Scientist: Our target is phosphoribosyl-AMP cyclohydrolase from Chloroherpeton thalassium, and the binder is a nanobody.

Target: MKESEGIDVKLMDIVRFDKNGLIPAITQDYETGKVLMLAYMNKESLEVTLKERKACYWSRSRQELWLKGATSGNFQEVMQISIDCDADAILLKVKQKGGACHVGYYSCFYRQVENDNSSLSICDKLVFDAEEVYGKSNKK

Starting nanobody: QLQLVESGGGLVQAGGSMRLSCAASGSIENSRLGWHRQAPGKQRELVAAILLSYEKYDDSVKGRFTISRDNTKNTVYLQMNSLKVEDTAVYYCARYFGPTGGETYWGQGTQVTVSS

Structure prediction before any mutation:
Amino acid sequence: MKESEGIDVKLMDIVRFDKNGLIPAITQDYETGKVLMLAYMNKESLEVTLKERKACYWSRSRQELWLKGATSGNFQEVMQISIDCDADAILLKVKQKGGACHVGYYSCFYRQVENDNSSLSICDKLVFDAEEVYGKSNKK
Amino acid sequence: QLQLVESGGGLVQAGGSMRLSCAASGSIENSRLGWHRQAPGKQRELVAAILLSYEKYDDSVKGRFTISRDNTKNTVYLQMNSLKVEDTAVYYCARYFGPTGGETYWGQGTQVTVSS
């Protein structure tokens, strides 16, 4: 176990955001190791994630904070945060209820390229009904 | 449709205090909410925002203004202390872009006038 006092290091002082103020975040199931999604964070979304221990991303297309699970109640509870060797990518290990994918799959990586490189197969199961959770407004 | 109604504005002396309220017609628990202000002839600018317990403030109001909310009343507040003439503006409540997308919802605004 830990046998010495740690040095107080603020994550915000060591992470390297890109020229657009963003850092990629890979999100992984804490218990199974399954990769769930890849998204981006800016300074504010990372600060929310650290304070709340709920994964919050930055939506590039919508230019706003994306608190994962805010509508469904199926948050990604952050159990562990790691950075890569260059400090320019974040790994989140989470306990997730429901699915990471807005179409209802547990992982956003629910399509597998087959060995012939010519076809896709579904390699994950639906874990919620997207229409029931998000309502008909998603169809507009 | 979500509706936002601001209240609590008015006339106040410089150095004084005032609290604004914004009542929402639906749940705000997991939404990002905020206050913006617009002085005459100027652009609307962010004052403060809140998501869960995370608070963000414009530098011009840090230490003087506090955003908070009461999820059981679906209401967000802006406590404004040590008011300055420069704080005079119409203050708007906003509920930003939801988790499923959509536009920012705005209230009608409430006037705050700070007299010297």

Numbering each chain sequentially, where is the site?

Colleague: It includes the target's acidic E44, E47 and E52, a hydrophobic patch of V48, L65 and L67, and the stretch from R62 to T71. All structures and binding effects here are computed, with none tested experimentally.

Scientist: Taking the best design so far as our template, does the binder mutation G102D make binding stronger or weaker?

Colleague: Weaker, by prediction, so the template stays. This CDR3 glycine only grazes target R62, and the mutant cannot be placed reliably, so contacts don't explain the loss.

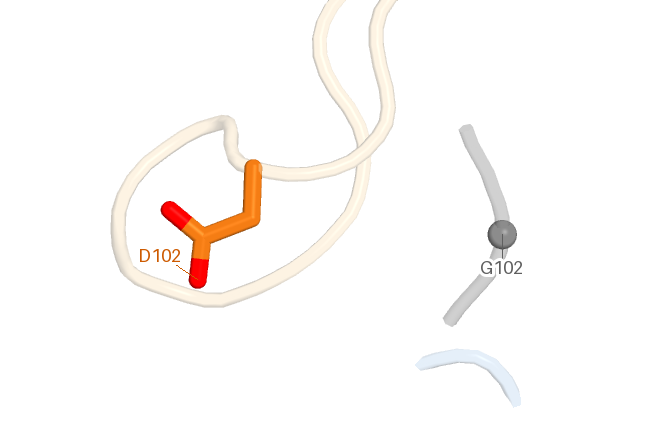
G102D, with the old binder overlaid on the new pose: the old residue is gray and the new orange, and no target residue (otherwise blue) is near enough to draw. Each close-up shows one of several predicted models, with close polar atoms joined by dashes; the text goes by what most predictions agree on, which may be fewer bonds.

Scientist: Would swapping the template for the F97P mutant improve it?

Colleague: Yes, a predicted improvement, and it becomes the template. In CDR3, phenylalanine lies against target R62 and E64, whereas proline just brushes E64. Binder P99 also trades target A70 for W66, so proline's rigidity may help by reshaping the loop.

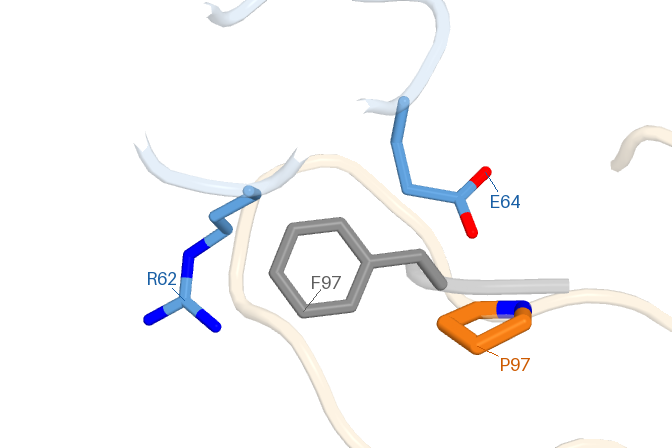
F97P beside target R62 and E64.

Scientist: What would you expect from P99E?

Colleague: Expect stronger binding, probably, and the mutation is kept. Proline rests on target W66 and makes a backbone hydrogen bond to R62. Glutamate hydrogen-bonds to target W66, T71 and the backbone of G69, A70 and T71, and forms a salt bridge with K68. That stretch seems suited to cradling a carboxylate. Binder T100 also gains contact with target Y134.

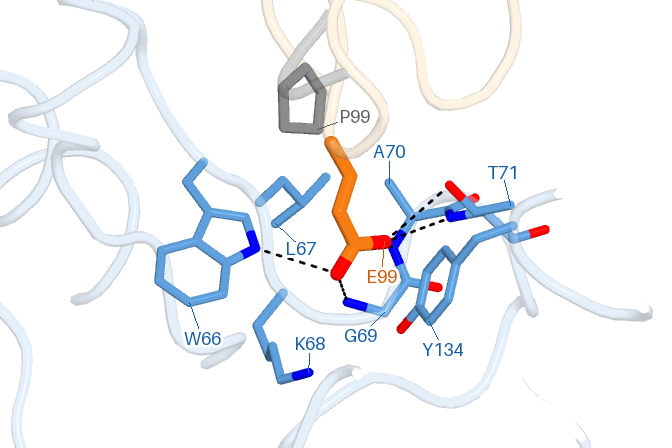
P99E with target W66 through T71 and Y134.

Scientist: Does T100E raise, lower or preserve binding?

Colleague: It roughly preserves predicted binding, so threonine stays. Both residues touch target T71 and Y134. The mutant adds a backbone hydrogen bond to target R62, but binder E99 loses its contacts with target K68 and G69, perhaps cancelling the gain.

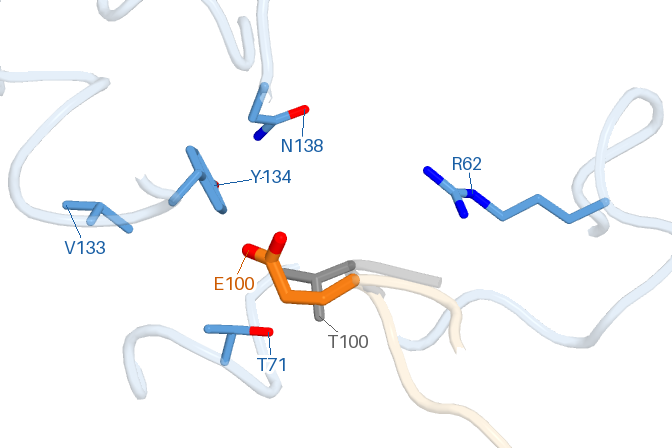
T100E near target R62, T71 and Y134.

Scientist: A labmate thinks L51M binds more poorly than the template. Is that true?

Colleague: Yes, the prediction agrees, and leucine stays. Either side chain at this CDR2 position meets target V48, L65 and L67, though flexible methionine may fit less snugly. Elsewhere, binder L52 gains target K54, while CDR3 loses the salt bridge to target K68 and contact with Y134.

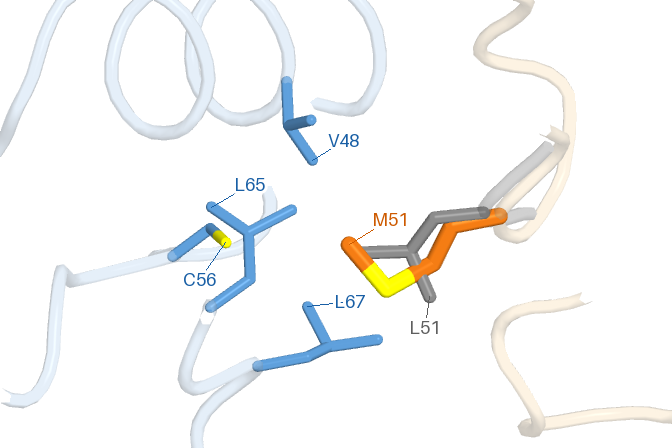
L51M among target V48, C56, L65 and L67.

Scientist: True or false: combining Y54W, G101D and G102D changes binding very little.

Colleague: True, as modelled, so the template stands. In CDR2, tryptophan keeps tyrosine's hydrogen bonds to target E47 and E52 but loses K51. The aspartates, like the glycines, hardly engage the target. Salt bridges from binder R32 to target E44 and binder E99 to target K68 disappear, while E99 gains packing against target A70.

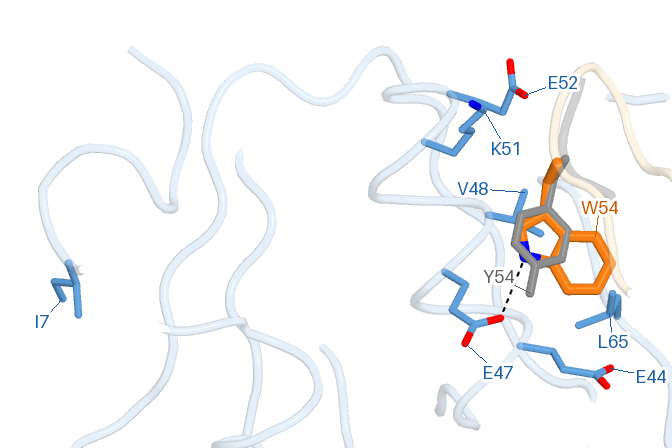
Y54W with target E44, E47, V48, K51 and E52.

Scientist: Pick the word for S53Y: stronger or weaker?

Colleague: Weaker in the prediction, so serine remains. It hydrogen-bonds to target E52 through both backbone and side chain. Tyrosine leans on E52 but keeps only the backbone bond, suggesting that its hydroxyl sits too far out.

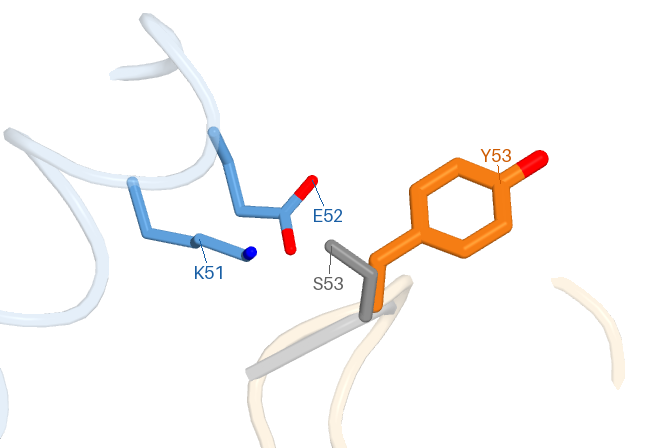
S53Y beside target K51 and E52.

Scientist: Would a mutant with S53E, Y54K and E99H improve on the template?

Colleague: No, it is a large predicted setback and is dropped. No dependable pose emerges. The mutations remove side chains that hydrogen-bond to target E52, E47 and the stretch around T71, but their effects can't be separated.

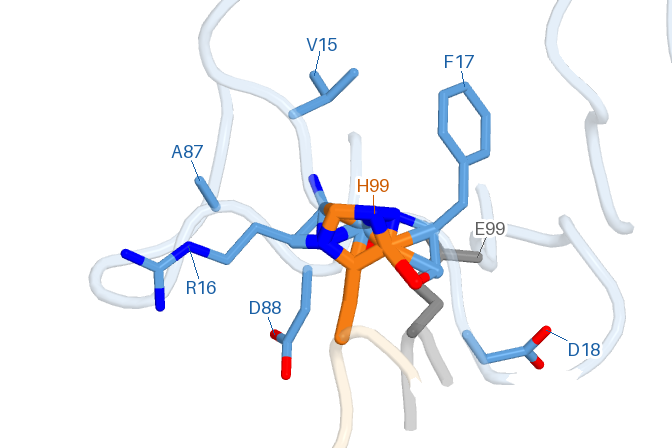
E99H, with the old binder overlaid on the new pose, near target V15 through D18, A87 and D88.

Scientist: What should I expect with G101E?

Colleague: Expect roughly unchanged binding, leaving the template alone. Glycine skims target R62, and glutamate only skims R62 and K140, so the charge apparently finds no firm partner.

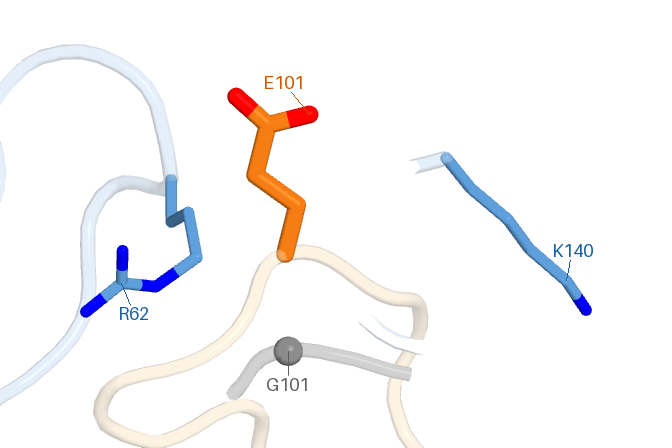
G101E with target R62 and K140.

Scientist: Is binding raised, lowered or preserved by R32Y?

Colleague: Lowered sharply, by prediction, so arginine stays. Tyrosine at this CDR1 position still touches target L65 but cannot form the salt bridge to E44. Despite some new contacts elsewhere, binder N30 loses its hydrogen bond to target A70, and binder Y54 its packing against target E47 and K51. Positive charge probably suits these acidic surroundings.

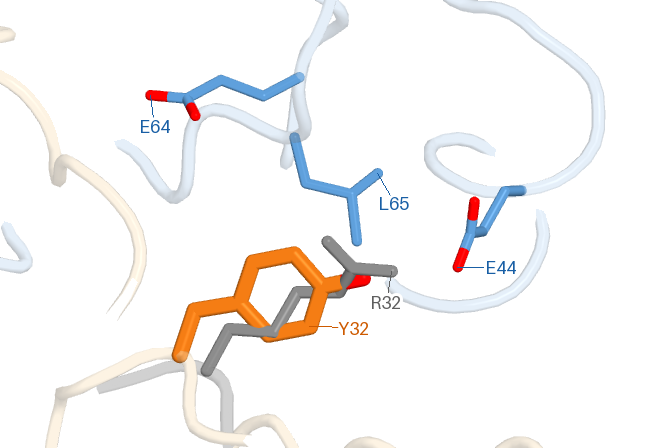
R32Y near target E44, E64 and L65.

Scientist: My labmate suspects L51F binds more poorly than the template. Your opinion?

Colleague: Yes, far more poorly in the model, and it is discarded. Leucine nestles against target V48, L65 and L67, while this mutant has no trustworthy placement. Together with methionine's result, that suggests shape matters here beyond hydrophobicity.

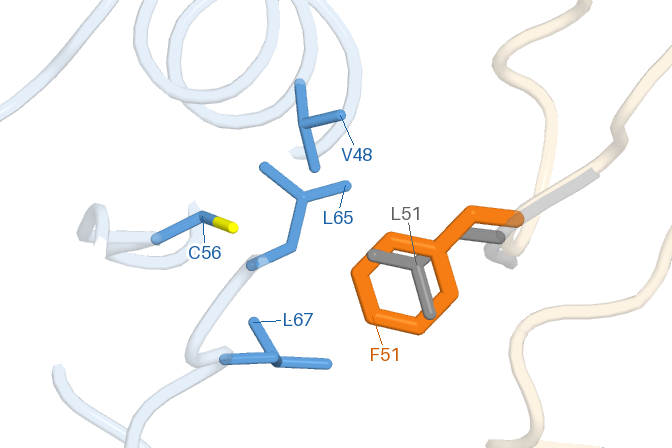
L51F with target V48, C56, L65 and L67.

Scientist: True or false: L52K, S53R and T100Y together make little difference.

Colleague: False; predicted binding deteriorates greatly, and none is kept. In the template, binder L52 touches target E52 and L67, binder S53 bonds to E52, and binder T100 meets target T71 and Y134. The mutant's pose is uncertain. Long, charged side chains may crowd CDR2, but no mutation is isolated.

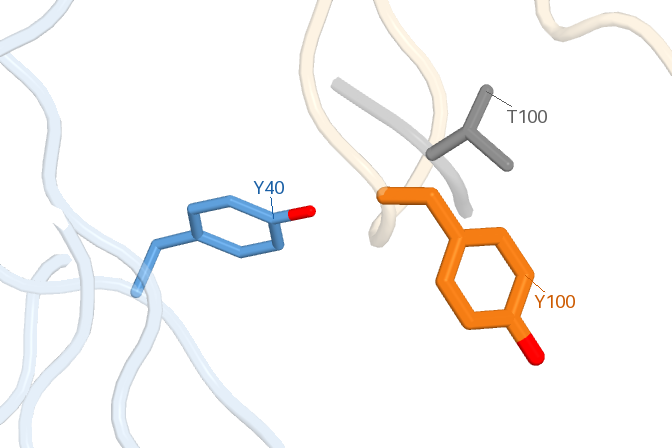
T100Y, with the old binder overlaid on the new pose, near target Y40.

Scientist: Stronger or weaker with Y54W, T100Y and G101D?

Colleague: Slightly stronger, as computed, and all three enter the template. Tryptophan retains tyrosine's contacts, while binder Y100 keeps target T71 and Y134 and adds H102. Binder position 101 still only grazes target R62, and binder R32 loses its bridge to target E44. Extra aromatic surface may help, though the credit belongs to the combination.

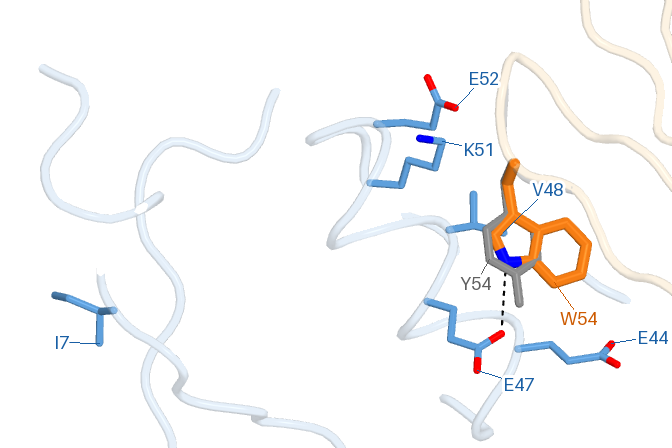
Y54W among target I7, E44, E47, V48, K51 and E52.

Scientist: Would adopting N30Y, P97A and E99L be an improvement?

Colleague: No, a major setback is predicted, so the template holds. Tyrosine loses asparagine's hydrogen bond to the backbone of target A70, and alanine touches target E64 as proline does. Leucine still meets target W66 but cannot make glutamate's side-chain hydrogen bonds. Those polar losses plausibly contribute, in unknown shares.

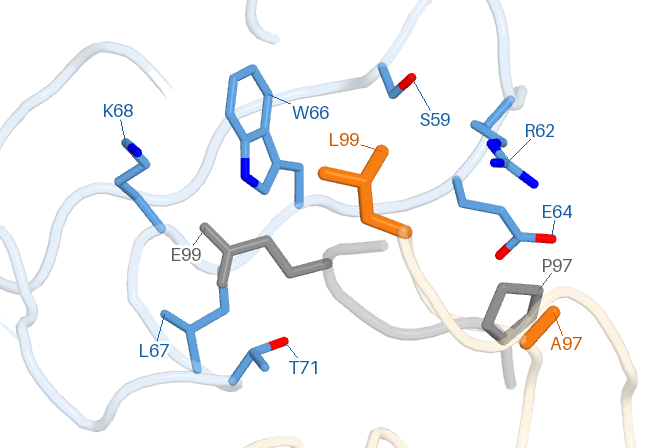
E99L and P97A with target R62, E64, W66, K68 and T71.

Scientist: What would you expect from R32N, P97R and D101Q?

Colleague: Expect much weaker binding, so these are left out. Binder R32, now paired with target E64 and resting on L65, becomes an asparagine that scarcely reaches L65. Binder R97 takes up a bridge to target E64 and bonds to R62's backbone, where proline simply touches E64. Binder position 101 stays peripheral, and N30 loses its bond to target A70. The new contacts apparently cannot offset the combined losses.

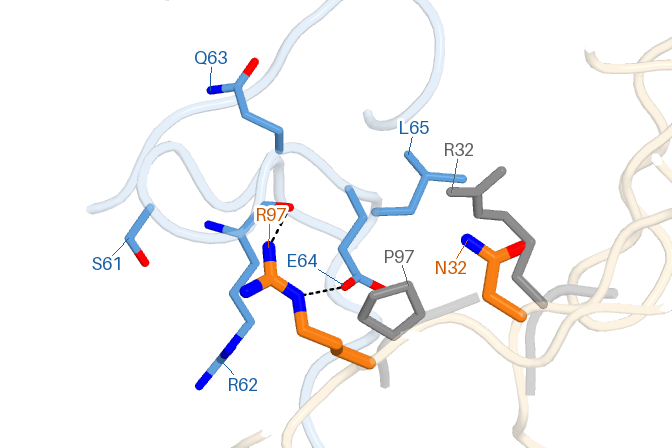
P97R and R32N with target S61 through L65.

Scientist: Which design is best overall?

Colleague: The one carrying Y54W, F97P, P99E, T100Y and G101D. Its predicted binding is far better than the starting nanobody's, with moderate confidence in the interface.

Final sequence: QLQLVESGGGLVQAGGSMRLSCAASGSIENSRLGWHRQAPGKQRELVAAILLSWEKYDDSVKGRFTISRDNTKNTVYLQMNSLKVEDTAVYYCARYPGEYDGETYWGQGTQVTVSS

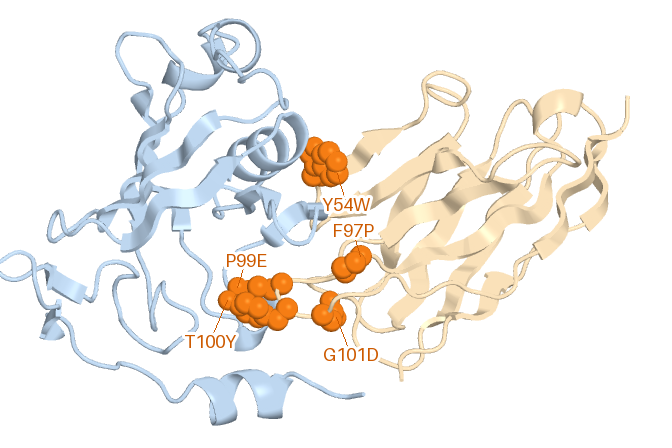
The final complex, with the target pale blue, the binder pale orange and the mutated side chains as orange spheres.

Scientist: So what does this target want from a binder?

Colleague: In CDR3, the predictions favor proline at 97 and glutamate at 99, which hydrogen-bonds to target W66 and G69 through T71. Each helps as a single mutation. In CDR2, they favor leucine at 51 by the hydrophobic patch and a small serine at 53 for target E52. In CDR1, they favor arginine at 32 near target E44 and E64. Aromatics at binder 54 and 100, leucine at 52 and asparagine at 30 also look suitable, though only combined mutations support them.

The predictions argue against methionine or phenylalanine at binder 51, tyrosine at 53, and removing the charged side chains at 32 or 99. Acidic residues added singly at binder 100 through 102 bring no predicted gain.